A tryptophan on a strand, with arginines on the same sheet and acidic residues close by, is the most distinctive thing about this site. A surface this mixed gives a binder chances for greasy packing, charge pairing and hydrogen bonding. The target is a transcriptional regulator from Oceanicaulis (the sequence may be only one domain of it), and the binder is a nanobody.

Target sequence: MTQPAEAFRHPDRLKLCAFLSPLEEADFQSLKDFVGVSDALMSKHLKALESLGLVKTEKRKHEGRQRTWVSLTREGRAALTDHINHLKSLIDMAGS
Starting nanobody: QVQLQESGGGLVQAGGSLRLSCAASGSVSSIKIVGWYRQAPGKLRELVAAIKRDGTLFYADSVKGRFTISRDNAKNTVYLQMNSLKAEDTAVYYCNAYVVLNRRATTYWGQGTQVTVSS

The tryptophan is target Trp69. Around it lie target Arg60, His62, Arg65 and Arg67, the mostly acidic stretch Glu24 to Asp27, and a patch formed by Gln29, Ser30, Asp33 and Phe34. Binder numbers simply count along the chain shown, so they won't match standard antibody numbering. Substitutions are written in one-letter code: old residue, position, new residue.

The structures here are computed, and so is the direction of every binding change; none of it has been checked by experiment.

In the starting model, CDR3 does most of the work. Binder Arg103 and Ala105 pair backbone to backbone with the target's 24 to 27 stretch, Arg104 forms a salt bridge with target Glu25 and lies against Trp69, and Tyr108 hydrogen-bonds to target Glu63. Each round below is compared with the running best, which changes only when I say so.

Round 1 is R103N/Y108N, both in CDR3. Predicted binding is weaker, and the start remains the running best. Arg103 had packed on target Leu23 and Glu24, while Tyr108 had packed on and hydrogen-bonded to Glu63. The model gives neither asparagine a reliable placement. Losing a positive charge beside Glu24 may be part of the cost, but the pair can't be separated.

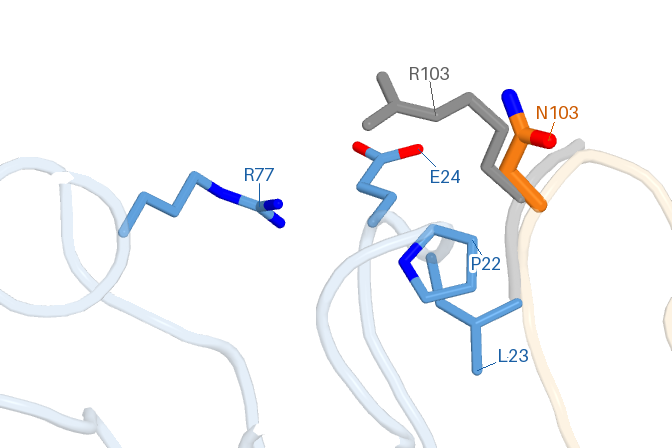
R103N in close-up, old side chain gray and new one orange, with target Pro22, Leu23, Glu24 and Arg77 in blue. Each close-up shows one of several predicted models, with close polar atoms joined by dashes; some don't hold up in repeat predictions, and the text doesn't count them.

Round 2 tries K52F in CDR2. The substitution is predicted to be damaging, so the running best is unchanged. Lys52 had no lasting contact with the target in this model, and Phe52 can't be placed reliably. The contacts therefore don't explain the loss.

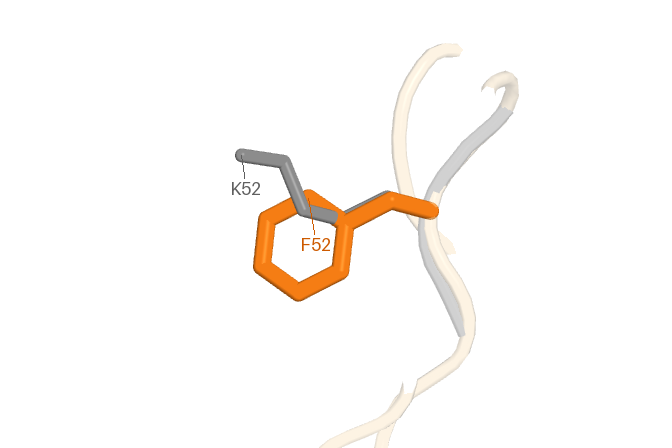
K52F, with the variant laid onto the earlier design's pose and no target residue close enough to be drawn.

Round 3 is T106D, in the middle of CDR3. The modelled interaction gets weaker, and the start still stands. Thr106 had only slight contact with target Asp27, Ser30, His62, Arg67 and Trp69, and the position of Asp106 is uncertain. A likely problem is a new negative charge close to Asp27, which is already negative.

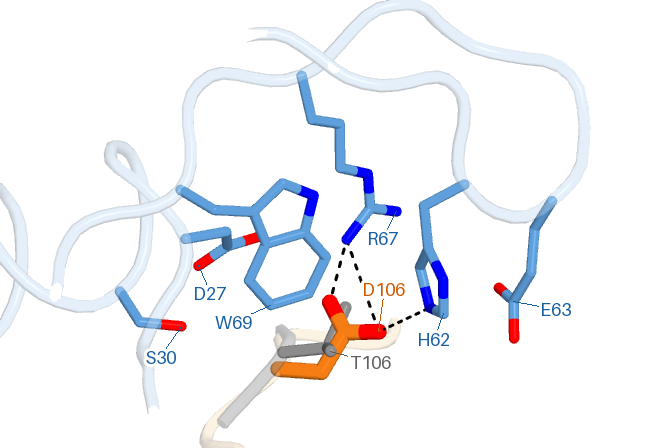
T106D in close-up, with target Asp27, Ser30, His62, Glu63, Arg67 and Trp69.

Round 4 is I33L in CDR1. Predicted binding is much stronger, and I33L becomes the running best. Neither Ile33 nor Leu33 holds a steady contact with the target here. The differences are elsewhere: binder Tyr37 now hydrogen-bonds to target Gln29 and Asp33, and binder Asn96 to Asp33, while backbone hydrogen bonds from Gln1, Arg103 and Thr107 drop out. Perhaps the reshaped side chain lets the binder settle differently, but the contacts don't prove it.

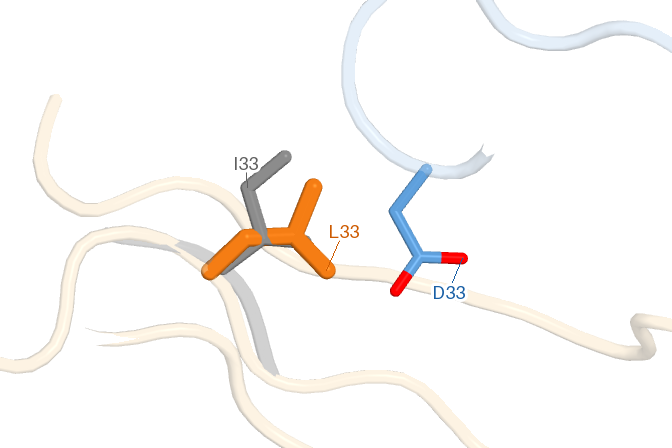
I33L, with the old binder laid onto the new pose and target Asp33 drawn.

Round 5 combines T106I/Y108L. Together they are predicted to be tolerated, with binding about the same, and the running best stays put. Thr106 had packed on target Arg67 and Trp69; Ile106 keeps both and adds Asp27 and His62. Leu108 gives up Tyr108's hydrogen bond to Glu63 and only grazes His62 and Arg67. The Tyr37 and Asn96 hydrogen bonds also vanish, while Arg104 gains a salt bridge with Glu24 and Thr107 a backbone hydrogen bond to Ser30. The gains and losses may offset each other.

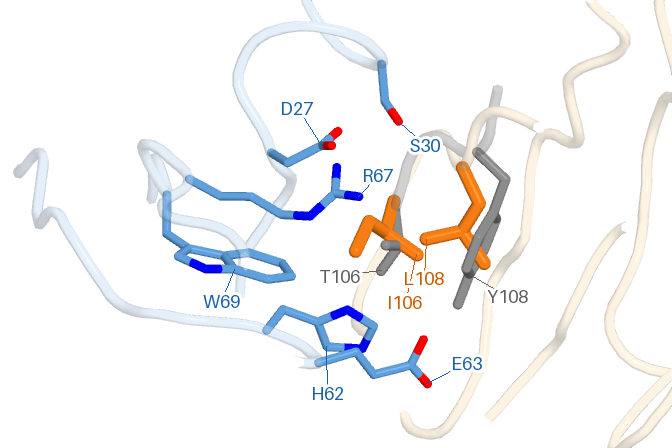
T106I and Y108L in close-up, with target Asp27, Ser30, His62, Glu63, Arg67 and Trp69.

Round 6 returns to K52F, now alongside Leu33. Predicted binding is much weaker, and the substitution isn't carried forward. Lys52 still has no steady target contact in this background, and Phe52 again lacks a dependable position. As before, the contacts offer no clear reason.

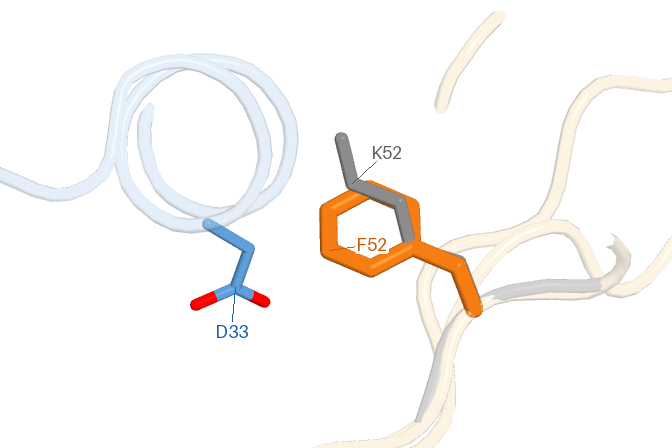
K52F, with the variant laid onto the earlier design's pose and target Asp33 drawn.

Round 7 is T107I, near the end of CDR3. It is predicted to be strongly damaging, and the running best holds. Thr107 was busy: its backbone hydrogen-bonded to target Asp27 and Arg67, its side chain to Asp27 and to the backbone of Ser30, and it packed on Gln29. Ile107 has no reliable placement. Its side chain can't hydrogen-bond, which probably accounts for some of the loss.

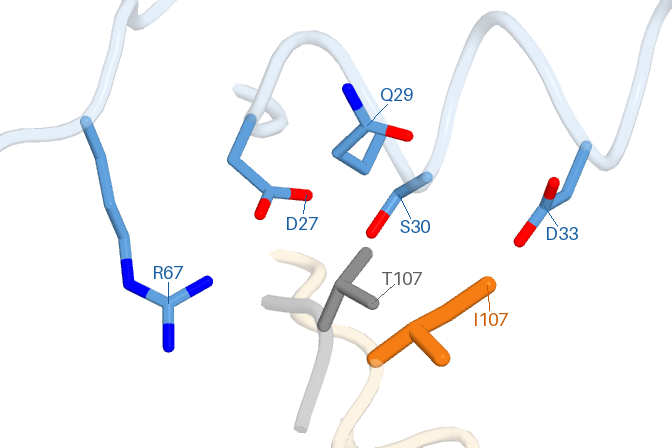
T107I in close-up, with target Asp27, Gln29, Ser30, Asp33 and Arg67.

Round 8 is Y108Q. The modelled interaction gets much weaker, so Tyr108 stays. It had packed on target Glu63 and hydrogen-bonded to it; Gln108 isn't confidently positioned. Glutamine can still hydrogen-bond, so the missing hydrophobic bulk is a plausible culprit, in keeping with leucine having passed as half of a pair in round 5.

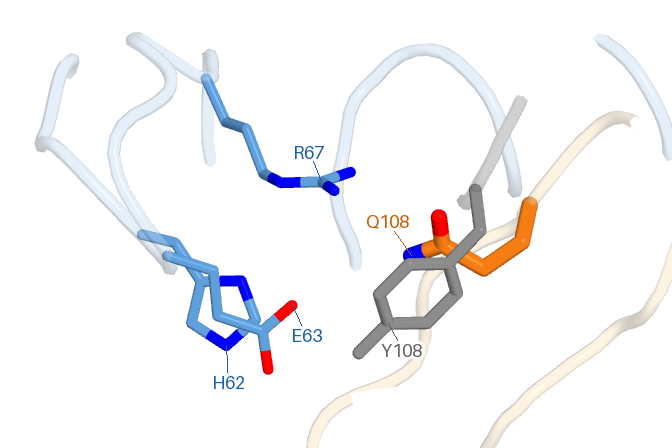
Y108Q in close-up, with target His62, Glu63 and Arg67.

Round 9 pairs R103L/T106V. Predicted binding is much weaker, and neither substitution is kept. Arg103 had formed a salt bridge with target Glu24 and a side-chain hydrogen bond to the backbone of Pro22. Leu103 loses both, though it packs on Leu23 and Glu24 and keeps backbone pairing. Val106 packs on Asp27, His62, Arg67 and Trp69, more neighbours than Thr106 had. The Tyr37 and Asn96 hydrogen bonds disappear too. Loss of the charge facing Glu24 is a reasonable suspect, but this pair doesn't isolate it.

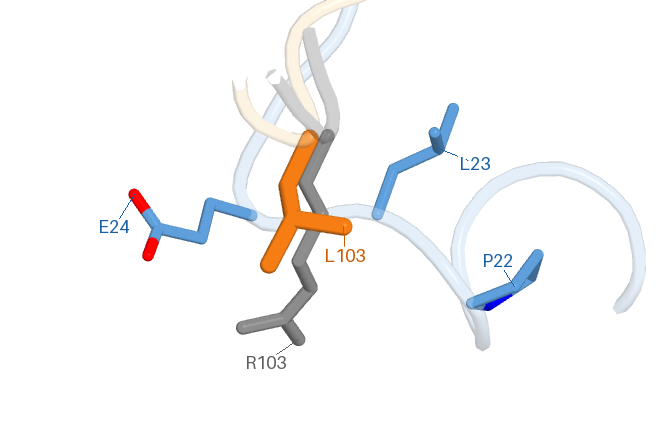
R103L in close-up, with target Pro22, Leu23 and Glu24.

Round 10 is Y98V in CDR3. Predicted binding is much stronger, and Val98 joins Leu33 in the running best. Tyr98 had packed on target Phe19, Ser30 and Asp33; Val98 keeps the last two and lets Phe19 go. Meanwhile binder Leu33 now packs on Asp33, and Lys52 on Phe34. The smaller side chain may make room for those neighbours to come closer.

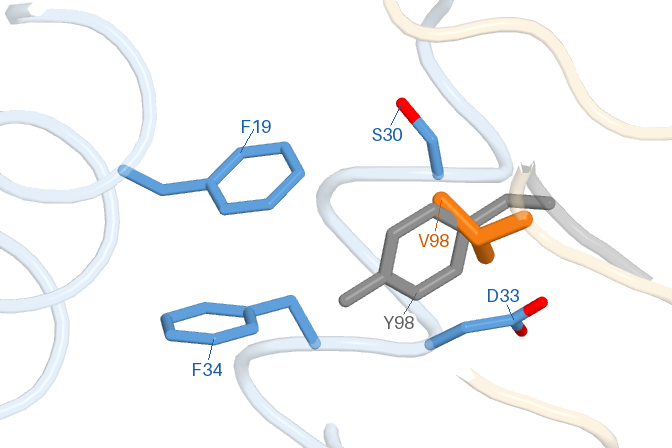
Y98V in close-up, with target Phe19, Ser30, Asp33 and Phe34.

Round 11 is K52I/R103V. The pair is predicted to be damaging, and the running best is unchanged. Ile52 still packs on target Phe34 and no longer puts a positive charge near Lys15. Val103 keeps its packing and backbone pairing with Glu24 but loses the side-chain hydrogen bond to the backbone of Pro22. The missing charge at 103 could again matter, though either substitution might be responsible.

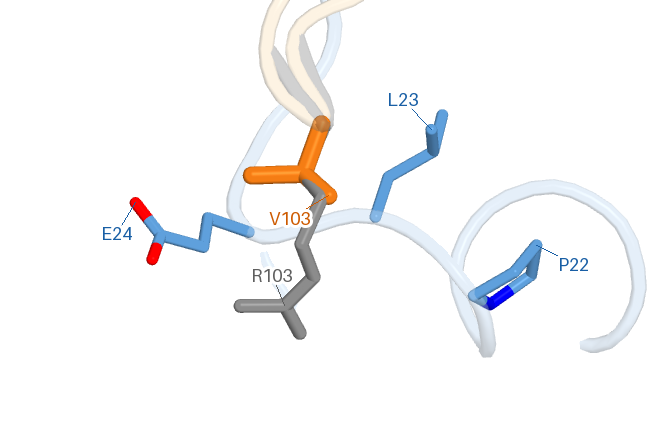
R103V in close-up, with target Pro22, Leu23 and Glu24.

Round 12 is A105V. Predicted binding is much weaker, so Ala105 remains. It packs on target Phe19 and Ala26 while its backbone pairs with Glu25 and Asp27. The model can't place Val105 reliably. The simplest inference is that this spot has little room for a larger side chain.

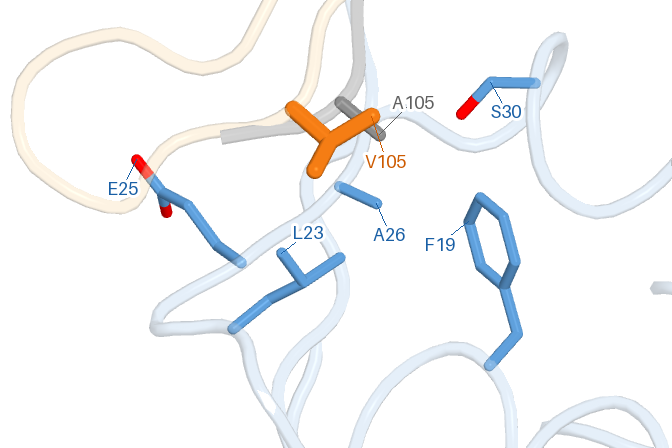
A105V in close-up, with target Phe19, Leu23, Glu25, Ala26 and Ser30.

Round 13 is R103K. This one is predicted to be tolerated: binding is about the same, and Arg103 is retained. Lys103 loses the side-chain hydrogen bond to the backbone of Pro22, but packs on target Leu23 and Glu24 and pairs through its backbone with Glu24 and Glu25. Keeping a positive charge near those acids probably helps.

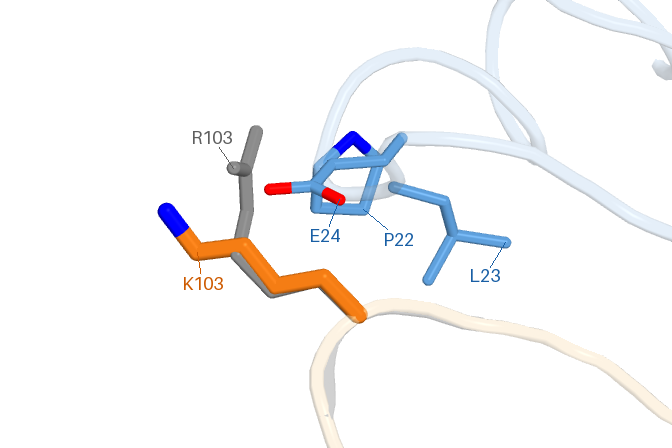
R103K in close-up, with target Pro22, Leu23 and Glu24.

Round 14 is F58R/T106V, in CDR2 and CDR3. Together they are predicted to be advantageous, and both enter the running best. Phe58 had no steady target contact; Arg58 packs on target Gly36 and its side chain hydrogen-bonds to the backbone of Asp33. Val106 packs on His62 and Trp69, where Thr106 had packed on Arg67 and Trp69. The new contacts from Arg58 look useful, but the gain can't be assigned to either substitution alone.

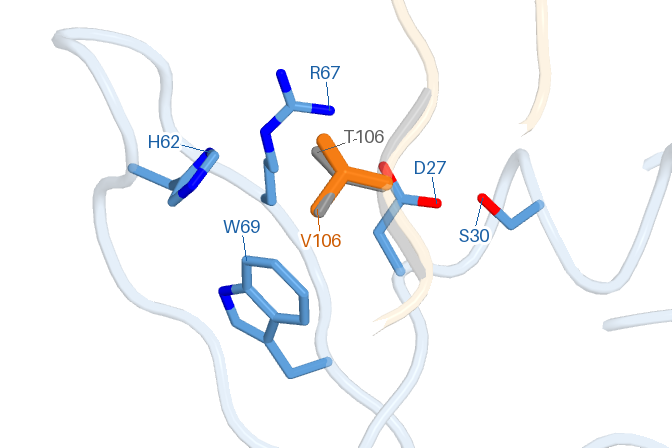
T106V in close-up, with target Asp27, Ser30, His62, Arg67 and Trp69.

Round 15 is R104L/A105T. Predicted binding is much weaker, and the running best survives. Arg104 had its salt bridge with target Glu25 and packing on Trp69, despite a like charge at Arg60; Ala105 had its packing on Phe19 and Ala26 and its backbone pairing. Neither replacement is placed with confidence. Leucine can't form that salt bridge, which may contribute alongside the extra bulk at 105.

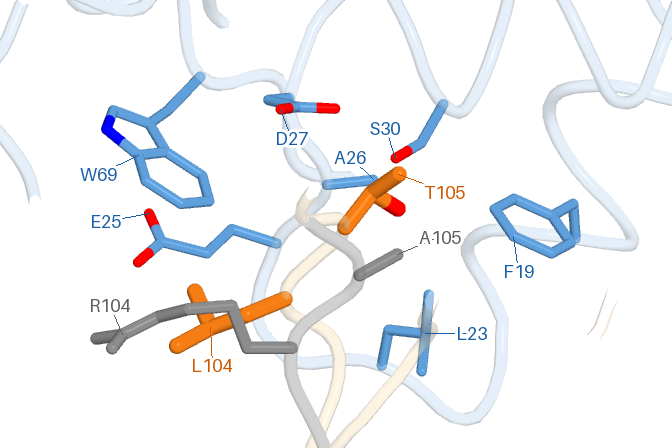
R104L and A105T, with the variant laid onto the earlier design's pose and target Phe19, Leu23, Glu25, Ala26, Asp27, Ser30 and Trp69 drawn.

Round 16 is R104G/Y108A. The modelled interaction gets much weaker, and neither substitution is adopted. Gly104 has only faint contact with target Leu23 and Glu25, and Ala108 has no steady contact at all. Val106 picks up packing on Asp27, evidently not enough to compensate. Both replacements strip away side chain, so the loss may well be shared, in unknown proportions.

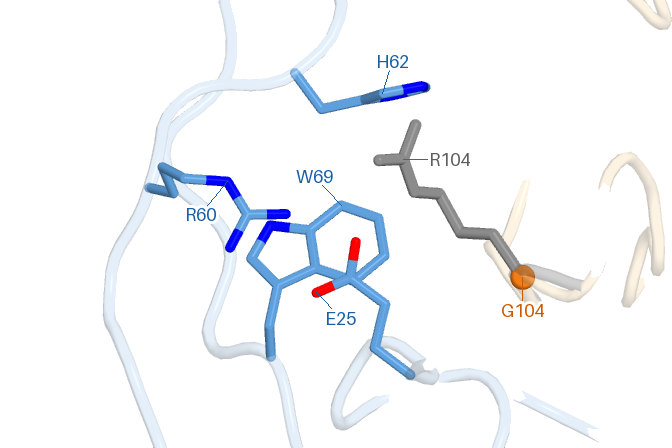
R104G in close-up, with target Glu25, Arg60, His62 and Trp69.

The overall best is therefore the round 14 design, carrying I33L/Y98V/F58R/T106V, with predicted binding much stronger than the start.

Best design: QVQLQESGGGLVQAGGSLRLSCAASGSVSSIKLVGWYRQAPGKLRELVAAIKRDGTLRYADSVKGRFTISRDNAKNTVYLQMNSLKAEDTAVYYCNAVVVLNRRAVTYWGQGTQVTVSS

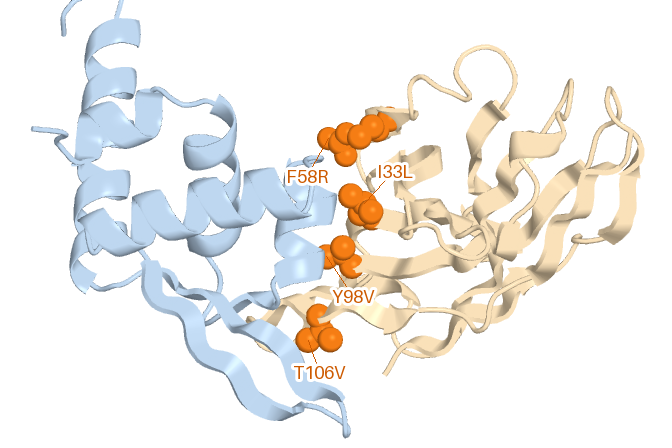
The whole complex, target pale blue and binder pale orange, with the side chains that differ from the start as orange spheres.

So what does this target want? The predictions favor a CDR3 that runs along target residues 24 to 27, with a positive charge at binder position 103. Lysine does about as well as arginine there, while asparagine, leucine and valine all appeared in losing pairs. Arginine also looks right at 104, facing Glu25 and Trp69, although both replacements were tested only in pairs. Position 105 should stay small: valine failed alone, and threonine failed alongside R104L.

At 106, facing Trp69, a modest hydrophobic side chain is acceptable. Valine is in the best design but also in a losing pair, isoleucine was neutral in a pair, and aspartate alone was harmful. Position 107 favors threonine, which can hydrogen-bond through its side chain, over isoleucine. Position 108 favors tyrosine against Glu63. Glutamine is the clear one to avoid, and leucine got by only together with T106I.

Around target Asp33, the predictions favor leucine at 33 and compact valine at 98, with Tyr37 and Asn96 left to hydrogen-bond. Arginine at 58 is promising but was never tested apart from T106V. Keep lysine at 52: phenylalanine lost twice, and isoleucine lost in a pair, even though the contacts don't fully say why.